User: What chemical problem does this site pose for a nanobody? The target is the retrovirus-related Pol polyprotein from transposon TNT 1-94-like beta-barrel domain-containing protein.

Target: MSDITSWVMDTGCGSHICTSMQNLHECRQLTEGEIQLKVGNGALVYALAVGTYSLSLPSGLILHLNNCLFVPSMSRNIISVSCLDKAEFSFIVKDKTLSVFRNDIFYASAKMTNGLYVLDMDTTIYNVDVKRNKPNSLNLAY

Starting nanobody: QVQLVESGGGLVQAGGSLRLSCAASGSISSNSVWGWYRQAPGKQRELVAAIRGSRLTYYADSVKGRFTLSRDNAKNTVYLQMNSLKPEDTAVYYCNVLARQNYWGQGTQVTVSS

This is the structural model for those sequences.
């Protein structure tokens, strides 16, 4: 199923990948290793650009995906778990839900849907006291 | 600073053709990515076509075979040739250049009557 607006948390991809460039900023020249990607079935896809993707989360925080590849031919957007791990994010996987934290602050959760952890962008399921989440003018991700 | 000016939009009957142009003021790197997005009322803006440099192109499935994106480096301009237009192609079309910054045009209306 193709859903170009959804984000999948992926442990098998070494790069963040976006399918749209409108939230992509601070773009730089692609390196040789970034131009052509081999995806899970062995097919080759092409990155057109690389930069920082700013993703607004239902928690009120902004997740900045550094070195995010723009690959418009992909069927979905990918958040690389290994890239976030290197940026000192932590994860709890429990009850078919993957939850993302940094410095003990909750950022987002992803529910298992058809075998994939799809980032939940629905603010109504974050039955979270917004008053407890301080406004975050300095949220940064890597 | 880059400014983008779209032109070529208008009203056309289904099955007809239009050619959109997007001209940039100032120098644009040959490695920049030019794209066309469209936004219909009540819908999210969607990527229609993109080109990096002069050769690598992308087309959305909904427009493949009907739309052709080309770049004229000497004129600092990209063109979107839209053939076999359908009412579903009705939208505001935006030119975009992705370089160090993300530049957008003002948009040009394309209306396809049935």
């Amino acid at each position: 199923m193709s859903d170009i607006t959804s984000w999948v948390m992926d442990t098998g991809c070494g790069s963040h990948i976006c399918t749209s460039m409108q939230n992509l900023h601070e773009c730089r020249q692609l390196t040789e290793g970034e131009i052509q990607l081999k995806v899970g079935n062995g097919a080759l896809v092409y990155a057109l650009a690389v930069g920082t993707y700013s993703l607004s989360l239902p928690s009120g925080l902004i997740l900045h995906l550094n070195n995010c590849l723009f690959v418009p031919s992909m069927s979905r957007n990918i958040i690389s778990v290994s890239c976030l791990d290197k940026a000192e994010f932590s994860f709890i996987v429990k009850d078919k839900t993957l939850s993302v934290f940094r410095n003990d602050i909750f950022y987002a959760s992803a529910k298992m849907t058809n075998g994939l952890y799809v980032l939940d962008m629905d603010t109504t399921i974050y039955n979270v006291d917004v008053k407890r989440n301080k406004p975050n003018s300095l949220n940064l991700a890597y | 600073q880059v400014q983008l000016v779209e032109s070529g939009g208008g009203l056309v009957q289904a099955g007809g053709s239009l050619r959109l142009s997007c001209a940039a003021s100032g120098s644009i790197s040959s490695n920049s990515v030019w794209g066309w997005y469209r936004q219909a009322p009540g819908k999210q803006r969607e990527l229609v076509a993109a080109i990096r440099g002069s050769r690598l192109t992308y087309y959305a499935d909904s427009v493949k075979g009907r739309f052709t994106l080309s770049r004229d480096n000497a004129k600092n301009t990209v063109y979107l040739q839209m053939n076999s237009l359908k009412p579903e192609d009705t939208a505001v079309y935006y030119c975009n250049v992705l370089a160090r910054q993300n530049y957008w045009g003002q948009g040009t209306q394309v209306t396809v009557s049935s």

Model: The site is mostly loops, mixing greasy side chains with exposed backbone, so a binder must cover nonpolar surface without stranding polar groups. Every structure and outcome here is computed, and none is measured. Numbering runs sequentially along each chain, not by an antibody scheme.

User: Following L56N, how does the binder compare with the starting design, our reference?

Model: It is predicted to bind comparably, so the reference stays. In CDR2, L56 rests against target Y46 and L48, whereas asparagine only grazes L48. That hydrophobic contact appears dispensable.

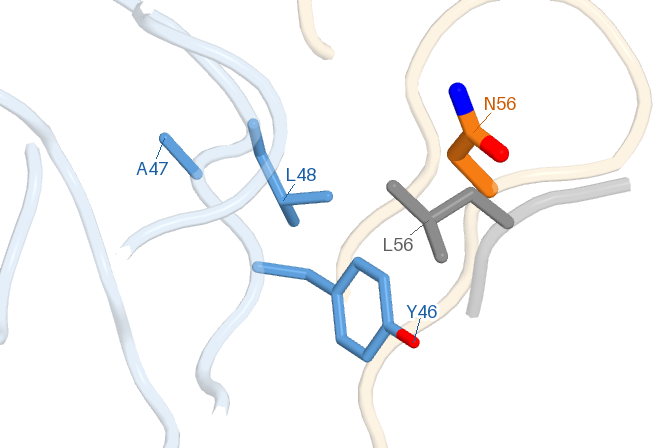
L56N beside target Y46, A47 and L48, with the old side chain gray, the new one orange and target residues blue. These views use one predicted model apiece and draw its polar contacts as dashes; the discussion ignores those that don't recur across predictions.

User: Hypothetically, would L98G make binding worse or better?

Model: Neither, by prediction. L98 in CDR3 touches target M21, L24 and C27. Glycine merely brushes M21, and binder V33, Y37 and N96 also stop packing against that methionine. The contacts don't explain why this is tolerated.

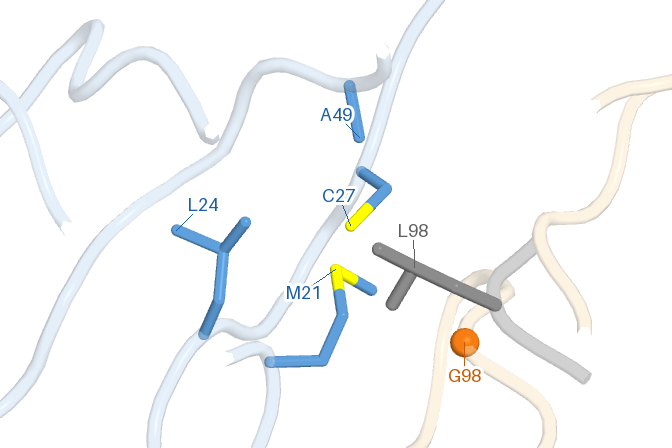
L98G with target M21, L24 and C27.

User: Is L98F+N102Y bad news for binding?

Model: Yes, predicted binding is worse. The reference has the leucine's packing plus hydrogen bonds from CDR3's N102 to the backbone of target M21 and L24. The variant has no reliable placement. Two rings may crowd the site, but neither can be blamed alone.

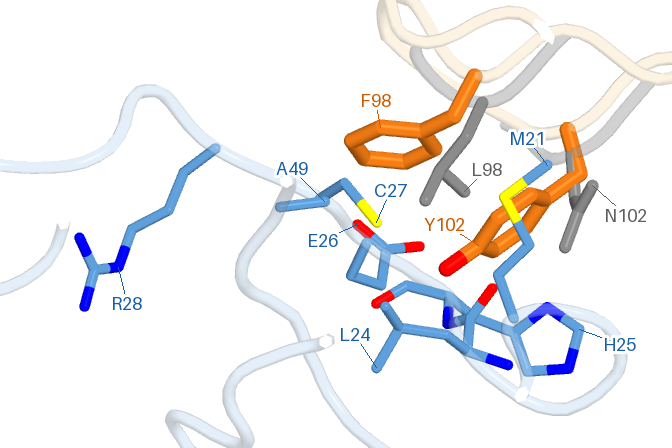
L98F+N102Y laid onto the reference pose, near target M21, L24 and C27.

User: Claim: L98Y binds better than the reference. Agree or disagree?

Model: Disagree; it is predicted to bind worse. Leucine's fit against target M21, L24 and C27 gives way to an uncertain pose. A rigid ring with a polar tip may suit this nonpolar patch poorly.

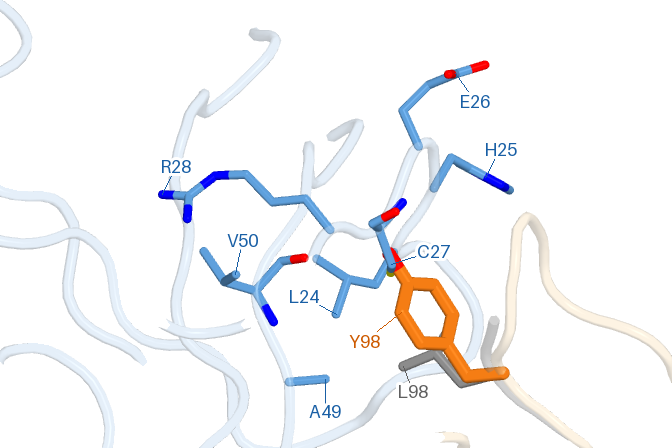
L98Y laid onto the reference pose, near target L24, C27 and A49.

User: Is the Y58E version a better binder?

Model: No, it is modelled as a poorer one, with no dependable pose. Y58 in CDR2 lies against target P72 and S73 and hydrogen-bonds to the P72 backbone. Glutamate offers neither a ring to cover proline nor a hydroxyl donor, which may explain the loss.

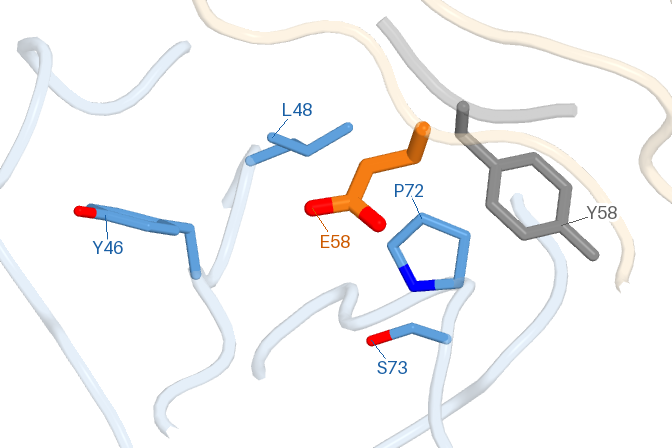
Y58E with target L48, P72 and S73.

User: How does R52Y+N102D compare with the reference?

Model: Predicted binding is worse, and the pose is unresolved. R52 in CDR2 originally leans on target L30 and L48. Aspartate lacks the amide that lets binder N102 donate hydrogen bonds to backbone, though this step cannot separate the two mutations.

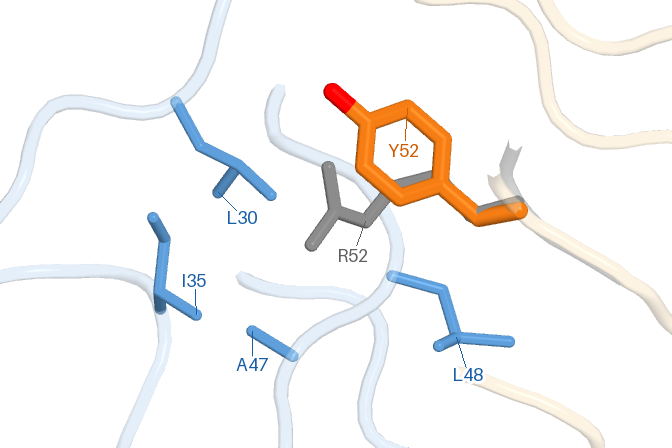
R52Y laid onto the reference pose, near target L30, I35 and L48.

User: Would N102F make binding worse or better?

Model: Worse, the prediction says, with no clear docking position. Phenylalanine cannot reproduce asparagine's hydrogen bonds to target M21 and L24, so it probably leaves backbone groups without a partner.

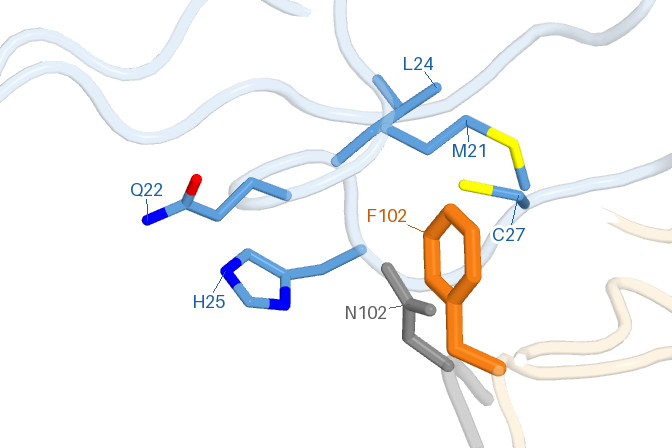
N102F with target M21, Q22 and L24.

User: Is Y58Q bad news?

Model: Yes, binding is expected to weaken, and the placement becomes doubtful. Glutamine can donate a hydrogen bond, which suggests that tyrosine's ring or reach also matters at target P72 and S73.

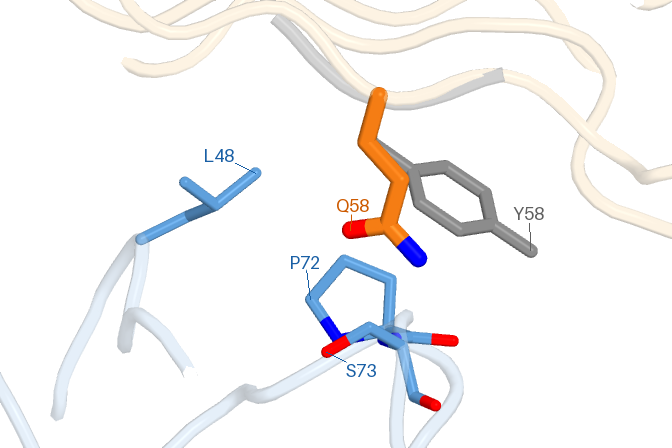
Y58Q laid onto the reference pose, near target P72 and S73.

User: Claim: R52I improves on the reference. Agree?

Model: Disagree; computed binding is worse, without a trustworthy pose. Although arginine touches target L30 and L48, hydrophobicity alone seems insufficient. Its length, flexibility or charged tip may be needed.

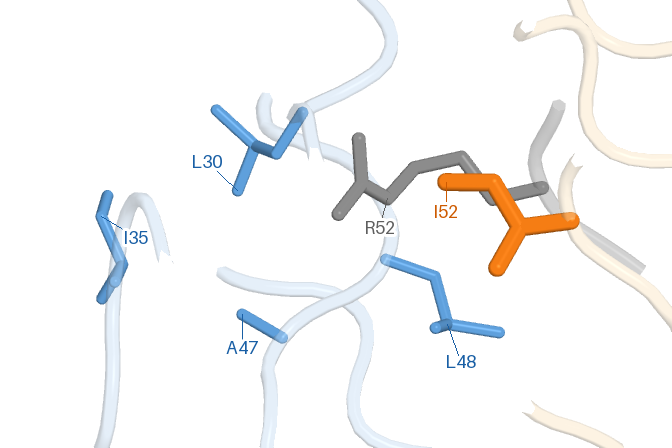
R52I with target L30, I35 and L48.

User: Is V33I+Y58W a better binder?

Model: No, it is predicted to be poorer and cannot be placed reliably. V33 in CDR1 touches target M21 and L48, while binder Y58 meets target P72 and S73. Both mutations add bulk, and tryptophan removes the hydroxyl, but this step isolates neither.

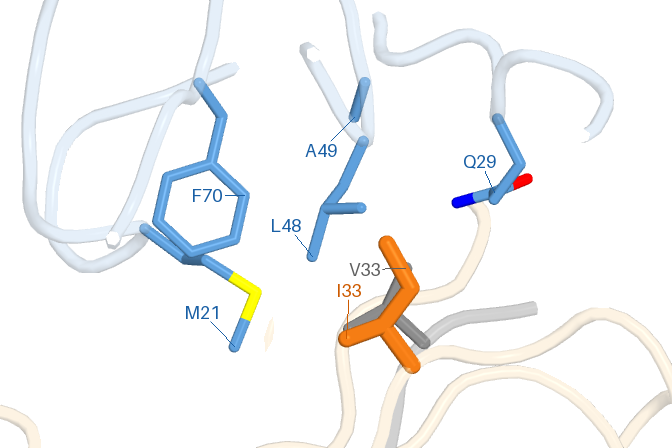
V33I with target M21, L48 and F70.

User: How does R52Y alone compare?

Model: It binds worse in the prediction, even with binder N102 intact. Arginine's contacts with target L30 and L48 give way to an unsettled pose. Like isoleucine, tyrosine seems a poor substitute for a long, flexible cation.

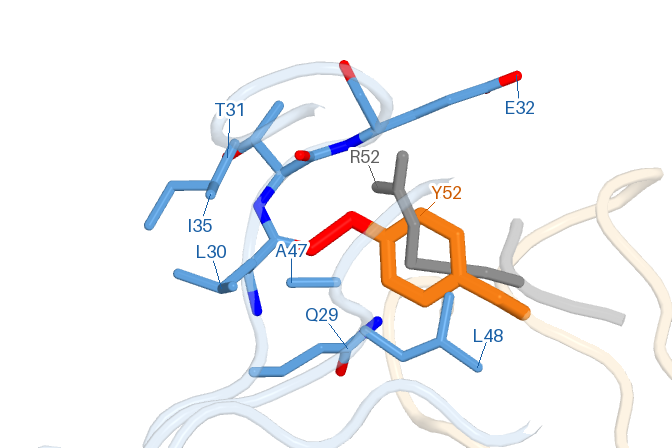
R52Y with target L30, E32 and L48.

User: Hypothetically, would Y58N+L98I be worse or better?

Model: Worse, as modelled, with no convincing arrangement. Asparagine removes the ring at target P72, and isoleucine moves the branch point beside target M21, L24 and C27. Earlier steps make the lost tyrosine a suspect, but L98I's share is unknown.

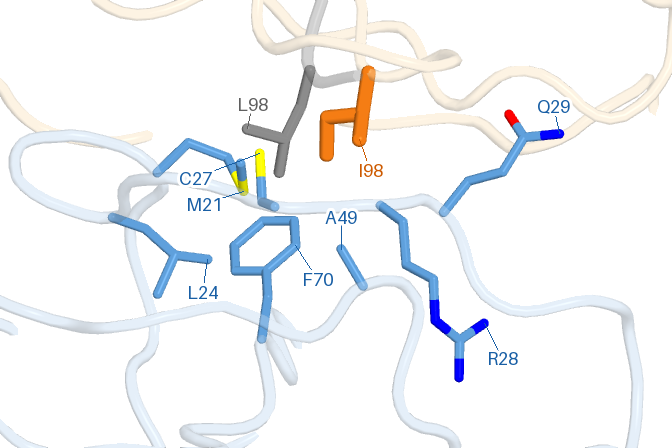
L98I with target M21, L24 and C27.

User: Is V33I alone bad news?

Model: No, predicted binding is far better, and this becomes the reference. I33 keeps target L48 but leaves M21, and the pose shifts. Binder Y37 gains contact with target S20, binder E46 reaches target I4, and binder R52 hydrogen-bonds to the target L30 backbone. Meanwhile binder N96 loses target M21, and binder N102 loses its bond to target L24.

The gain may come from this resettling more than from the added carbon's own packing. It also implicates Y58W in the earlier pair's decline.

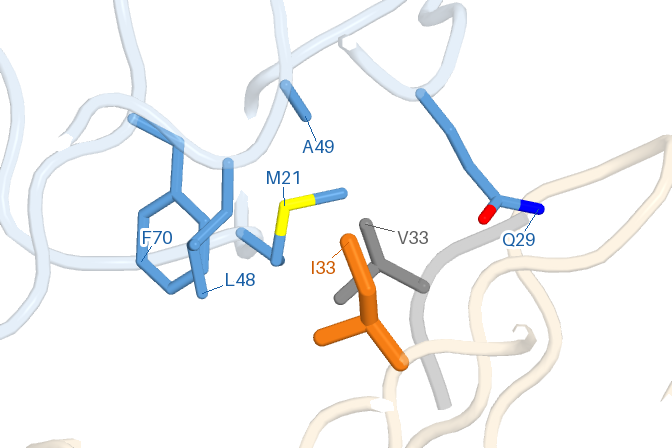
V33I with target M21, Q29 and L48.

User: Claim: adding R55T beats this reference. Agree or disagree?

Model: Disagree; it is predicted to bind far worse. Here R55 in CDR2 forms a salt bridge with target E32. Short, neutral threonine cannot, which plausibly explains why no firm pose emerges.

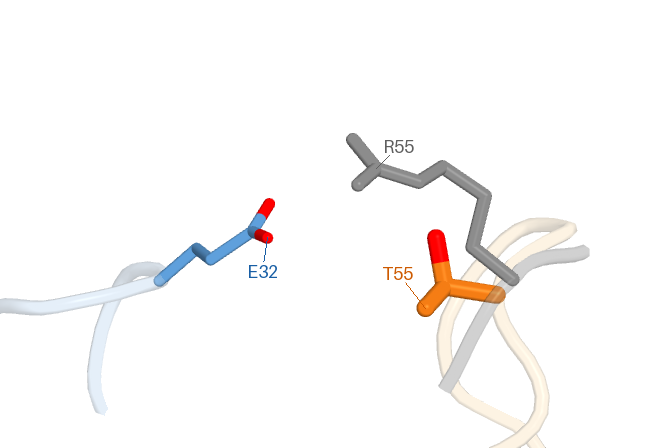
R55T with target E32.

User: Is the S54N+N102Q version a better binder?

Model: Yes, it is predicted to be better, and both mutations join V33I in the reference. Binder position 54, in CDR2, has no steady target contact before or after. Where N102 bonds to the target M21 backbone, Q102 packs against M21 and bonds to the L24 backbone. The backbone of binder A99 also gains a hydrogen bond to target Q29. Glutamine's extra reach is a plausible cause, but neither mutation is tested alone.

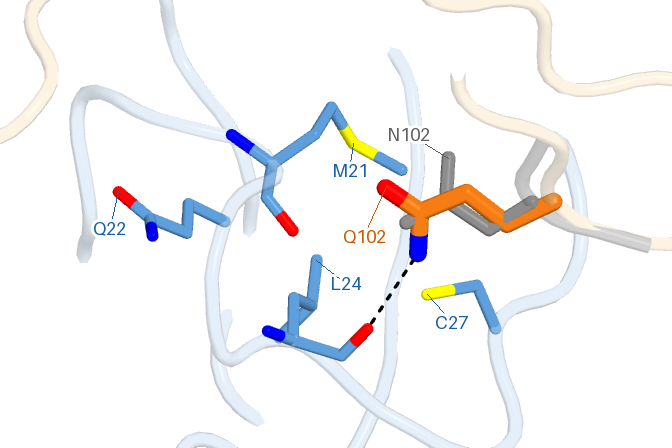
N102Q with target M21, Q22 and L24.

User: Following L98Y in this background, how does binding compare?

Model: It is computed to be far worse. Tyrosine keeps leucine's contacts with target M21, C27 and Q29 and bonds to the C27 backbone. However, the backbones of binder residues 98 and 99 lose their bonds to target Q29, and binder W104 leaves target M21. New bonds from binder N31 to target Q29 and binder Q102 to target M21 apparently don't compensate. The ring may push CDR3 out of position.

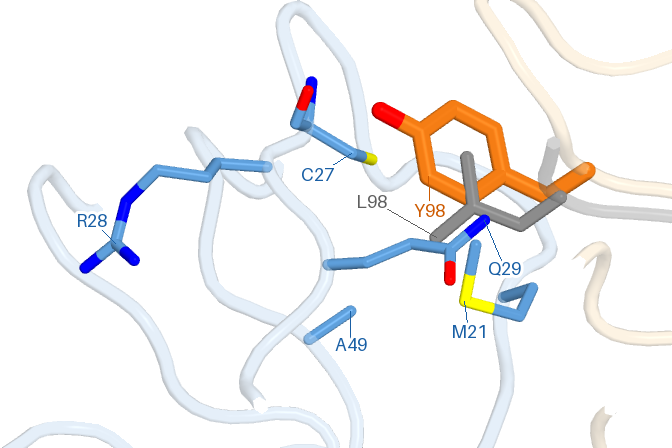
L98Y with target M21, C27 and Q29.

User: Would the reversal I33V be worse or better?

Model: Neither, by prediction, so I33 stays. Valine retains target L48 and adds Q29. Binder R52 and R55 gain contact with target E32, and R52 bonds to the target A47 backbone. Isoleucine's advantage seems to depend on the surrounding sequence.

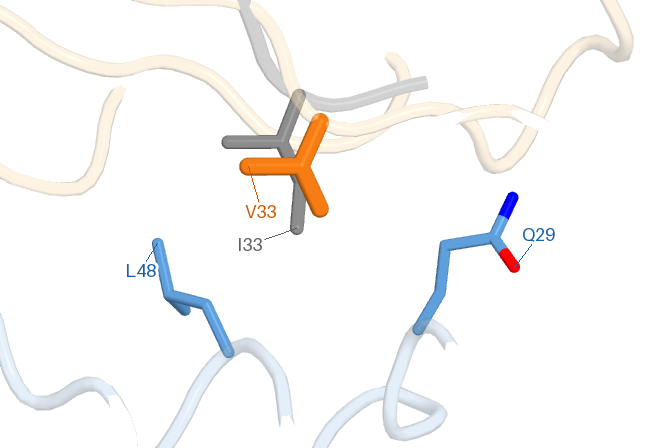
I33V with target Q29 and L48.

User: Is I33F+L98S bad news?

Model: Yes, expected binding is far worse, with no credible pose. Phenylalanine may crowd target L48 where isoleucine fits, while serine gives up leucine's nonpolar surface against target M21, C27 and Q29. Either or both could be responsible.

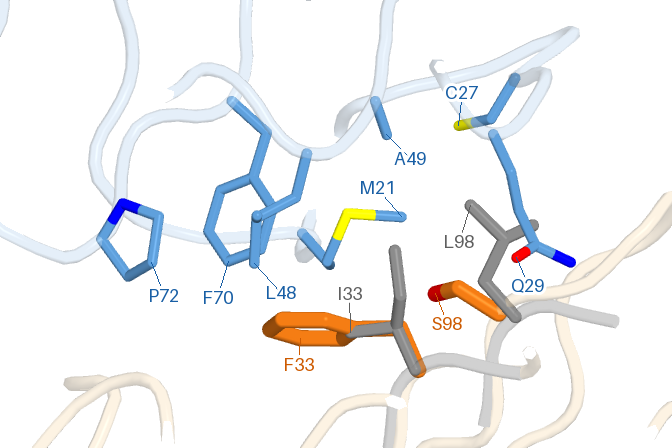
I33F+L98S laid onto the reference pose, near target M21, C27, Q29 and L48.

User: Which design is best overall?

Model: V33I+S54N+N102Q, which has a confidently modelled interface and is predicted to bind far better than the start.

Final nanobody: QVQLVESGGGLVQAGGSLRLSCAASGSISSNSIWGWYRQAPGKQRELVAAIRGNRLTYYADSVKGRFTLSRDNAKNTVYLQMNSLKPEDTAVYYCNVLARQQYWGQGTQVTVSS

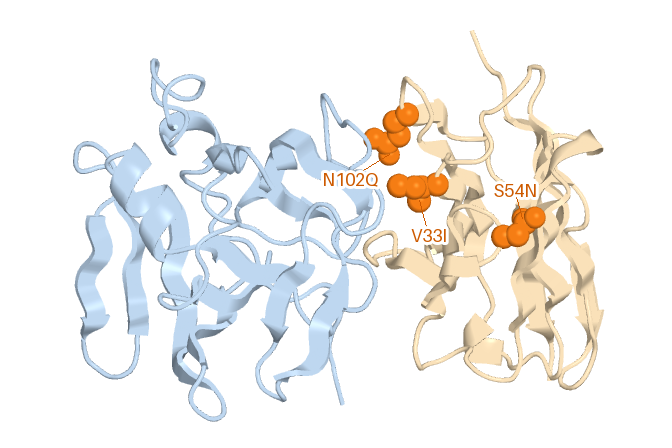
The final complex, with the target pale blue, the binder pale orange and the V33I, S54N and N102Q side chains as orange spheres.

User: What does this target want from a binder?

Model: The predictions favor nonpolar cover around target M21, edged with hydrogen bonds to backbone. Binder Y37, L98, Q102 and W104 surround that methionine, while the backbones of binder L98 and A99 hold target Q29. Framework L47 covers target F70 and P72, though no framework position is tested.

On the binder, they favor a modest aliphatic side chain at 33 against target L48, arginine at 52 for the target L30 backbone, tyrosine at 58 for target P72, and an amide at 102. Binder R55 is worth keeping, although its salt bridge is not among the final design's contacts. Position 56 tolerates asparagine and 98 tolerates glycine, at least in the starting design.

The predictions disfavor tyrosine at 98, phenylalanine at 102, and every replacement tried for binder R52, R55 or Y58.